# Design review: a minibinder against 5-carboxymethyl-2-hydroxymuconate isomerase

The surface this binder covers on Acinetobacter 5-carboxymethyl-2-hydroxymuconate isomerase consists mainly of loops and the helices next to them. It offers a mixture of backbone groups, hydrophobic side chains and charges.

Target sequence: MPHIHLEYSDQLQALEMKPLLSRINRTLVENGLFGNASDIKSRAICQQDYVIGLDESAQAYVHAKISILKGRSTALKQEISRTVLEVLQDYLPPQNELTLQLCVEILEMDPDIYSKAIIHP

Starting binder, 63 residues: GSDFDFENMPETDFWRGMMAAAKAGPKGKAKAERIILATLAETKDPRRRAMLKRLLERVRAVQ

Nothing here is measured experimentally; all structures and binding effects are computational predictions.

The starting binder meets the target with two helices. On the first, Pro10, Asp13 and Arg16 lie against the loops around target Gly35 and Arg72, while Phe14 rests on target Leu76. On the second, Lys31 touches target Asn31, Ile35 touches target Glu79, and Thr39 and Glu42 engage the target from Ser73 to Ala75. Each step is made from the best design so far and compared with it.

## Step 1: Asp13Leu

When introduced into this binder, Asp13Leu is predicted to impair binding. Asp13, on the first helix, lies against target Phe34, hydrogen-bonds to the Gly35 backbone and forms a salt bridge with Arg72. Leucine can make neither polar interaction, which probably explains the loss, although the variant cannot be placed reliably on the target. Asp13 stays.

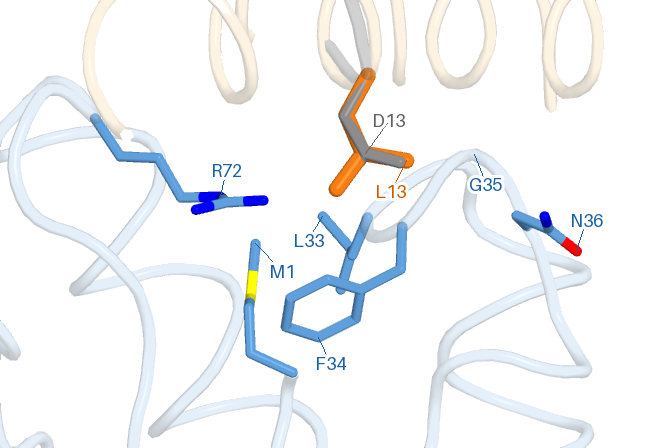
Asp13Leu laid onto the earlier design's pose, with the old side chain gray, the new one orange and target residues, including Phe34, Gly35 and Arg72, blue. Each close-up shows one of several predicted models, with close polar atoms joined by dashes; the text counts only contacts that most of the models share.

## Step 2: Ala20Gln/Gly28Lys

Ala20Gln/Gly28Lys is likely beneficial for binding, by prediction. Neither original residue keeps a steady contact. Gln20, on the first helix, now hydrogen-bonds to the backbone of target Gly35, and Lys28, on the second, lies against target Glu30, while binder Lys31 leaves target Asn31. The longer side chains seem to bridge gaps, but neither can be credited alone. Both are carried forward.

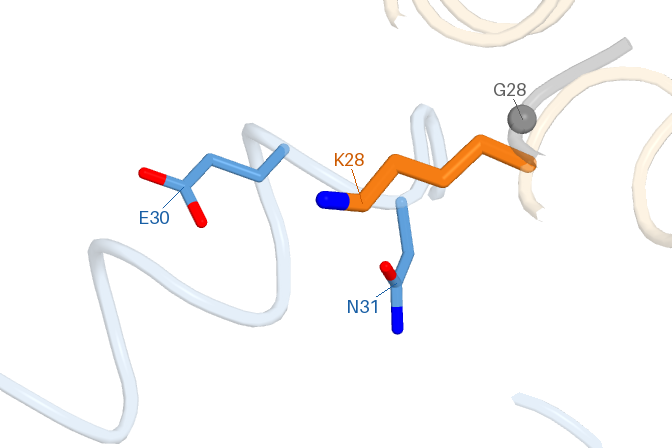
Gly28Lys beside target Glu30 and Asn31.

## Step 3: Arg34Tyr

Arg34Tyr leaves predicted binding about where it is. Arg34, on the second helix, has no consistent partner on the target, and tyrosine only grazes target Glu79. The position appears too peripheral for an aromatic ring to add useful packing, and Arg34 is retained.

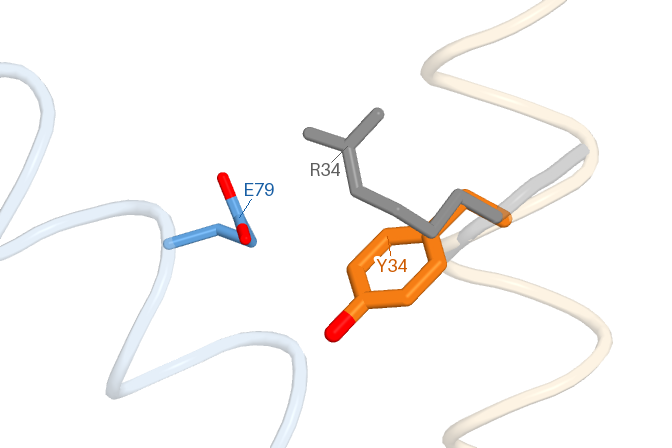
Arg34Tyr beside target Glu79.

## Step 4: Pro10Glu

After Pro10Glu, modelled binding moves neither up nor down to any real extent. Proline, early in the first helix, rests on target Gly71 and Arg72, whereas glutamate rests on target Leu69. Binder Asp13 also comes near the like charge of target Asp39. The exchange apparently brings no net benefit, and Pro10 stays.

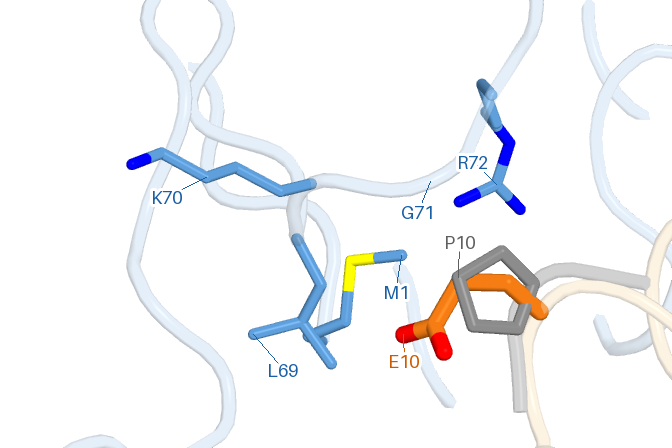
Pro10Glu with target Leu69, Gly71 and Arg72.

## Step 5: Gly17Tyr

In this binder, Gly17Tyr is predicted to impair binding severely. Gly17 sits where the first helix skims target Gly32, Phe34 and Gly35. With tyrosine, no dependable binding arrangement emerges. The likely reason is that the helix passes too close to this loop to leave room for a ring. Glycine is kept.

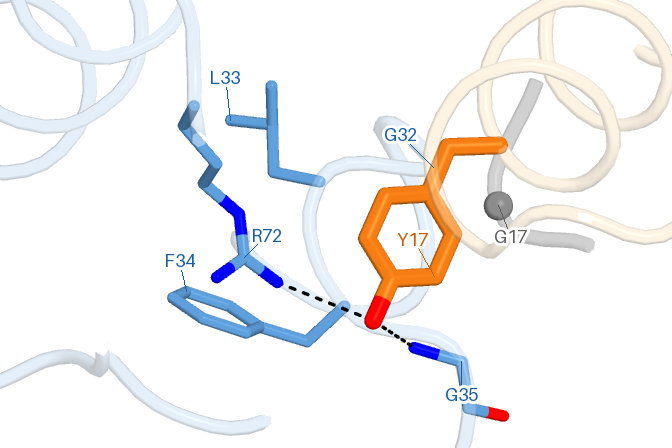
Gly17Tyr with target Gly32, Leu33, Phe34, Gly35 and Arg72.

## Step 6: Ile35Leu

Ile35Leu is expected to benefit binding. Isoleucine at this second-helix position contacts target Glu79, and leucine adds target Ala75 and Leu76. The two side chains are the same size, so the gain probably comes from shape: leucine branches farther from the backbone and can spread over the nonpolar part of the target helix. Leu35 is carried forward.

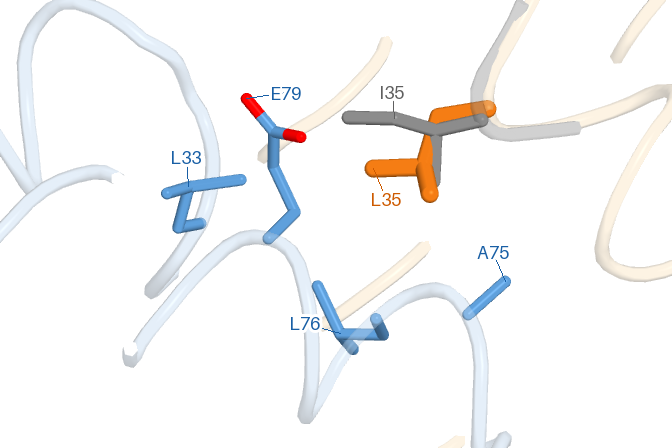
Ile35Leu with target Leu33, Ala75, Leu76 and Glu79.

## Step 7: Leu35Val

What Leu35Val does to predicted binding is weaken it greatly. Valine still touches target Leu76 and Glu79 but loses Ala75. Being shorter and branched next to the backbone, it plausibly fills the space less well, and it is also less suited to a helix. Leu35 stays.

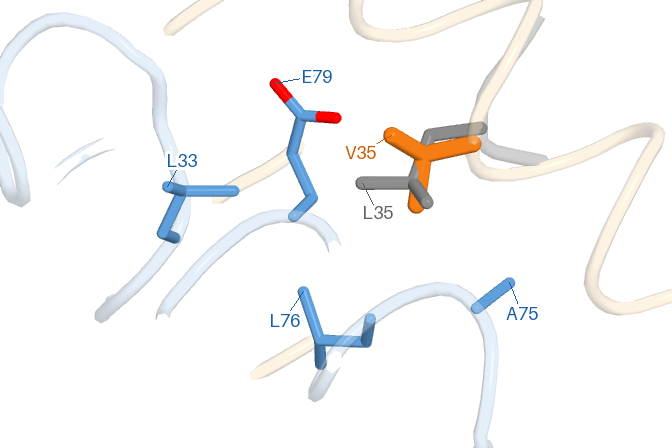
Leu35Val with target Leu33, Ala75, Leu76 and Glu79.

## Step 8: Ala24Leu/Glu42Arg

Computed binding moves sharply downward after Ala24Leu/Glu42Arg. On the first helix, Leu24 settles against target Glu30, which alanine only brushes. On the second, Arg42 still touches target Thr74 but gives up glutamate's contact with Ser73 and its hydrogen bonds to the Thr74 and Ala75 backbone. Those bonds are the likelier cause, though this step cannot separate the mutations. Neither is kept.

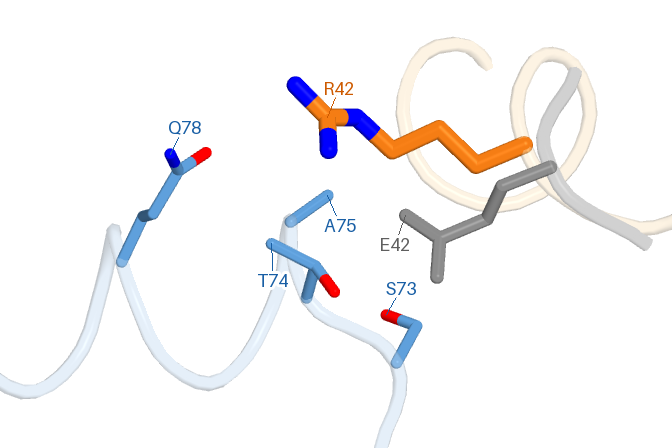
Glu42Arg with target Ser73, Thr74, Ala75 and Gln78.

## Step 9: Met9Glu

Introducing Met9Glu improves predicted binding. Methionine, at the start of the first helix, has no stable hold on the target. Glutamate lies against target Met1 and Leu69 and forms a salt bridge with Arg72, already the partner of binder Asp13.

The binder also shifts, bringing its Phe4 onto target Lys116 and Ile118 and its Phe6 onto target Leu69. The added charge pairing plausibly anchors this end of the helix. Glu9 is carried forward.

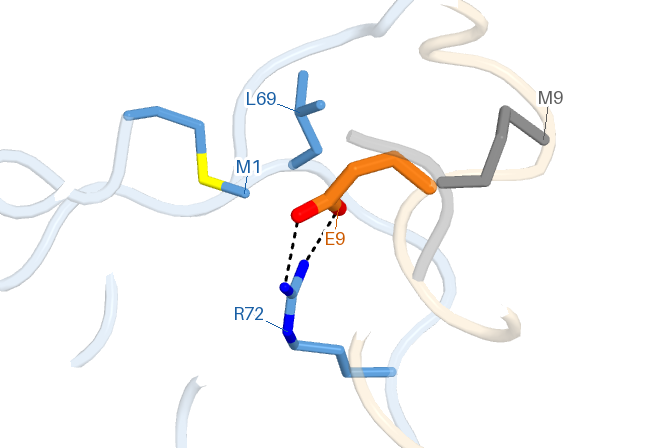
Met9Glu with target Met1, Leu69 and Arg72.

## Step 10: Glu9Leu

Glu9Leu is predicted to be detrimental to binding. Leucine keeps none of glutamate's contacts, and the packing just gained by binder Phe4 and Phe6 disappears. Binder Glu7 instead bonds to the target's Met1 backbone and Lys116, while approaching the like charge of Asp39. Since methionine and leucine both trail glutamate, position 9 seems to need the acidic group more than nonpolar bulk. Glu9 stays.

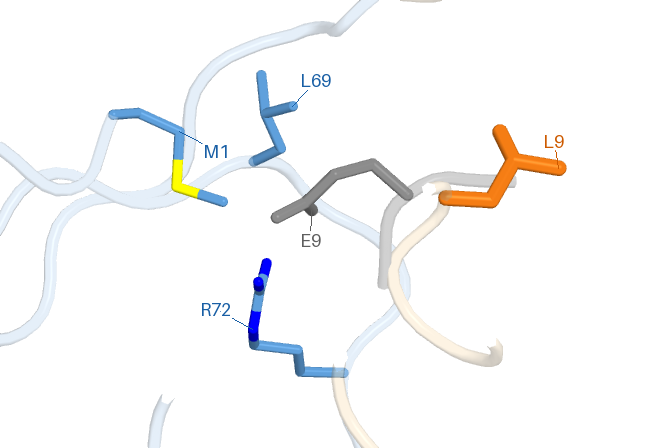
Glu9Leu with target Met1, Leu69 and Arg72.

## Step 11: Glu42Lys

Glu42Lys greatly weakens modelled binding. Lysine makes no lasting contact where glutamate engages target Ser73, Thr74 and Ala75. The binder shifts, its Phe4 and Phe6 lose their added packing, and its Asp5 pairs with target Lys116 close to the like charge of Asp39.

Target Thr74 and Ala75 begin a helix, where free backbone NH groups typically welcome a carboxylate. Lysine cannot accept their hydrogen bonds, which probably accounts for the drop. Glu42 is retained.

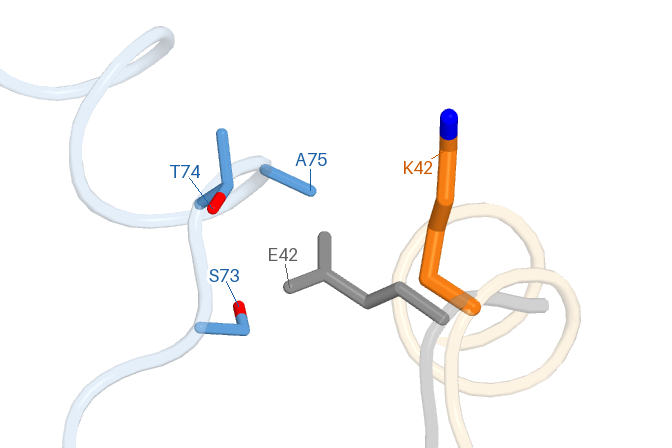
Glu42Lys with target Ser73, Thr74 and Ala75.

## Step 12: Lys28Thr

Predicted binding hardly moves after Lys28Thr. In the best design so far, Lys28 lies against target Glu30 and hydrogen-bonds to Asn31, whereas threonine scarcely reaches either. These contacts therefore appear dispensable. That hints that Gln20 matters more in step 2, although it is never tested alone. Lys28 stays.

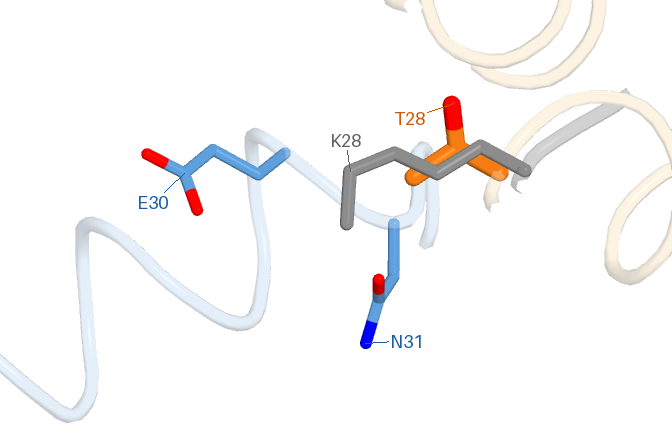
Lys28Thr beside target Glu30 and Asn31.

## Step 13: Glu42Leu

Placed in this binder, Glu42Leu is computed to impair binding severely. Leucine touches target Thr74 and Ala75 but cannot hydrogen-bond to their backbone. The binder repositions, losing the added Phe4 and Phe6 packing while its Leu35 regains a contact with target Glu79. A neutral residue also fares badly here, which points to the missing hydrogen bonds more than to positive charge alone. Glu42 is kept.

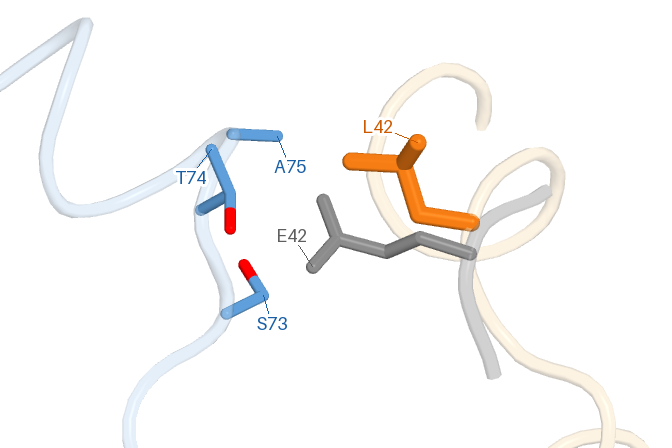
Glu42Leu with target Ser73, Thr74 and Ala75.

## Step 14: Glu42Arg

Glu42Arg is expected to be highly detrimental to binding. The variant has no trustworthy placement, so its contacts are unknown, but arginine cannot replace glutamate as an acceptor for the backbone of target Thr74 and Ala75. This mutation could thus account for step 8 by itself, leaving the effect of Ala24Leu unresolved. Glu42 stays.

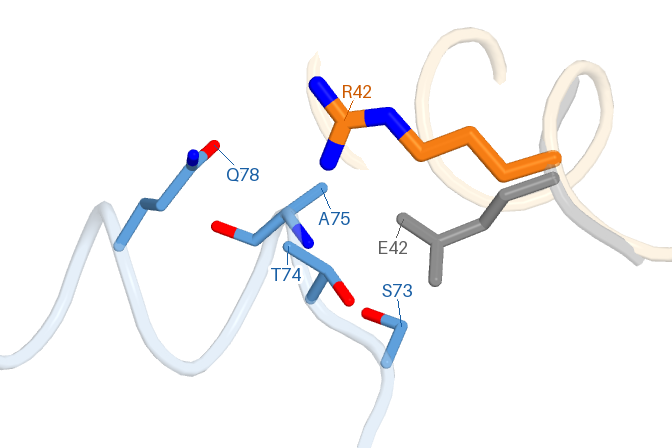
Glu42Arg laid onto the earlier design's pose, with target Ser73, Thr74, Ala75 and Gln78.

## Step 15: Leu35Gln

Leu35Gln weakens predicted binding by a wide margin. Leucine sits on target Ala75 and Leu76, and the glutamine variant finds no convincing position on the target. Glutamine is long enough, but burying its polar amide against these nonpolar side chains is probably costly. Leu35 is retained.

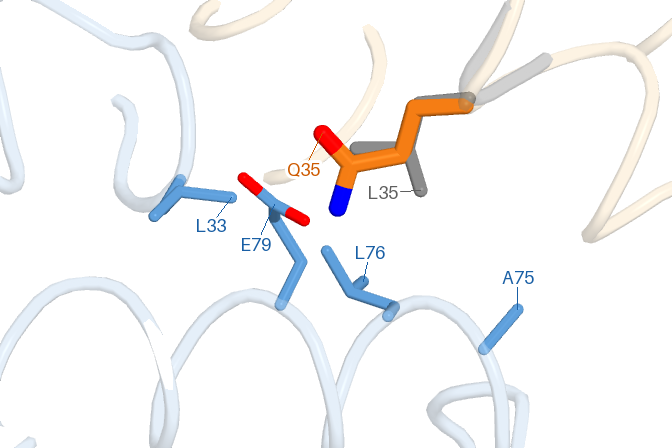
Leu35Gln with target Leu33, Ala75, Leu76 and Glu79.

## Step 16: Leu35Val

With Glu9 now present, modelled binding after Leu35Val again moves steeply downward. Valine touches target Leu76 and Glu79 and misses Ala75. Binder Lys31 gains a salt bridge to target Glu79, while binder Phe4 and Phe6 lose their added packing. The same outcome in two backgrounds supports a poor local fit for valine. Leu35 stays.

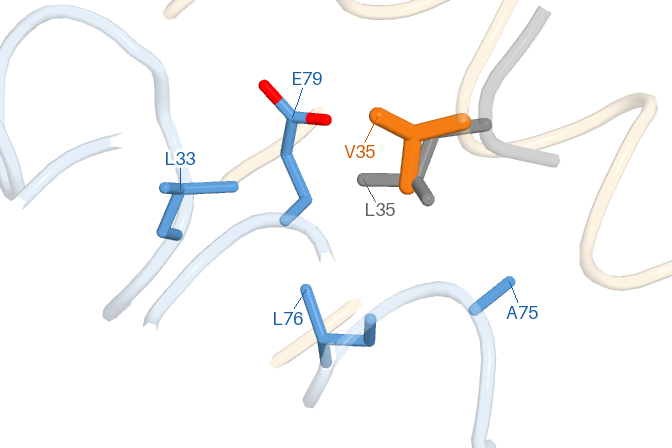
Leu35Val beside target Leu33, Ala75, Leu76 and Glu79.

## Step 17: Leu35Val/Glu42Asn

Introduced together, Leu35Val/Glu42Asn are predicted to impair binding severely. The pair replaces both residues that hold target Ala75, and the resulting complex is too uncertain to interpret. Asparagine is shorter than glutamate and uncharged, so it may serve the target backbone poorly. However, valine alone causes a large predicted loss, and asparagine's share is unknown. Neither is kept.

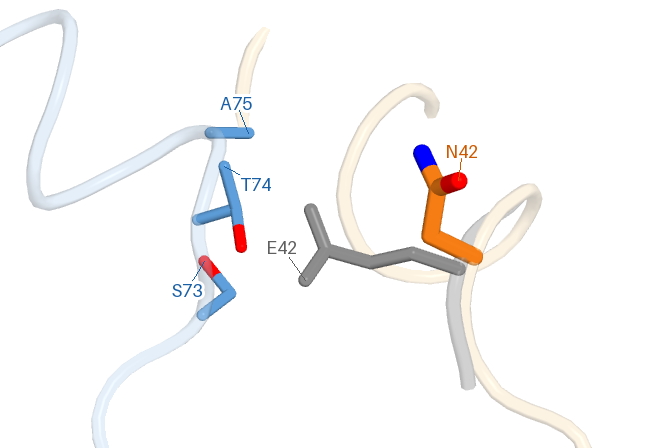
Glu42Asn laid onto the earlier design's pose, with target Ser73, Thr74 and Ala75.

## Step 18: Thr12Arg/Lys28Arg

Thr12Arg/Lys28Arg is expected to be roughly neutral for binding. Position 12, on the first helix, has no regular target contact with either side chain. Arg28 keeps lysine's contacts and adds a salt bridge and a backbone hydrogen bond with target Glu30. Binder Leu35 picks up target Glu79, while binder Phe4 and Phe6 lose their added packing. The contacts do not reveal whether these changes cancel or simply matter little. Neither mutation is carried forward.

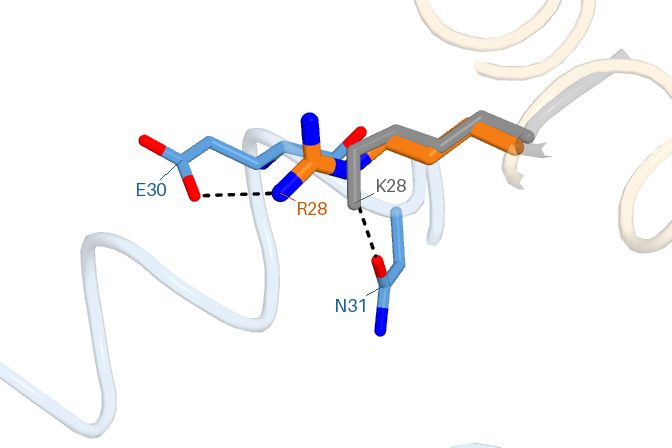
Lys28Arg beside target Glu30 and Asn31.

## The final design: Met9Glu/Ala20Gln/Gly28Lys/Ile35Leu

The best design overall is the one from step 9. It is predicted to bind far better than the starting design, and its interface is modelled with confidence.

Final sequence: GSDFDFENEPETDFWRGMMQAAKAGPKKKAKAERLILATLAETKDPRRRAMLKRLLERVRAVQ

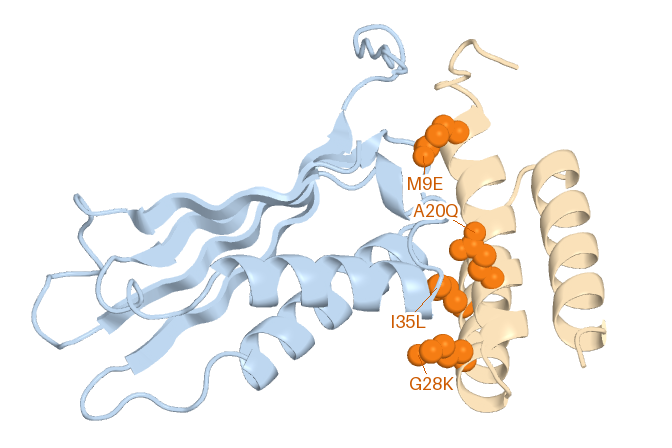
The whole final complex, with the target pale blue, the binder pale orange and the side chains that differ from the start as orange spheres.

## What this target wants from a binder

At the target helix beginning with Thr74, the predictions favor a carboxylate on the backbone and well-shaped nonpolar packing beside it. Binder Glu42 supplies the first, and lysine, arginine and leucine are all far worse there. Binder Leu35 supplies the second, covering target Ala75 and Leu76; isoleucine trails it, and valine and glutamine fall far behind.

Along the first helix, the predictions favor acidic residues at binder positions 9 and 13, both paired with target Arg72, and disfavor leucine at either. Position 17 probably needs to stay small where it passes the target loop from Gly32 to Gly35, though only tyrosine is tried in place of glycine. Gln20 and Lys28 are favored as a pair, with position 28 tolerating other polar residues.

The mutations tried at binder positions 10, 12 and 34 bring no predicted gain. The added Phe4 and Phe6 packing is absent from one neutral variant as well as several poor ones, so it may not be essential. Binder Phe14, Arg16, Met18 and Thr39 also contact the target, but their preferences are untested. Overall, the predictions favor keeping Glu9, Asp13, Leu35 and Glu42, and avoiding bulk at Gly17.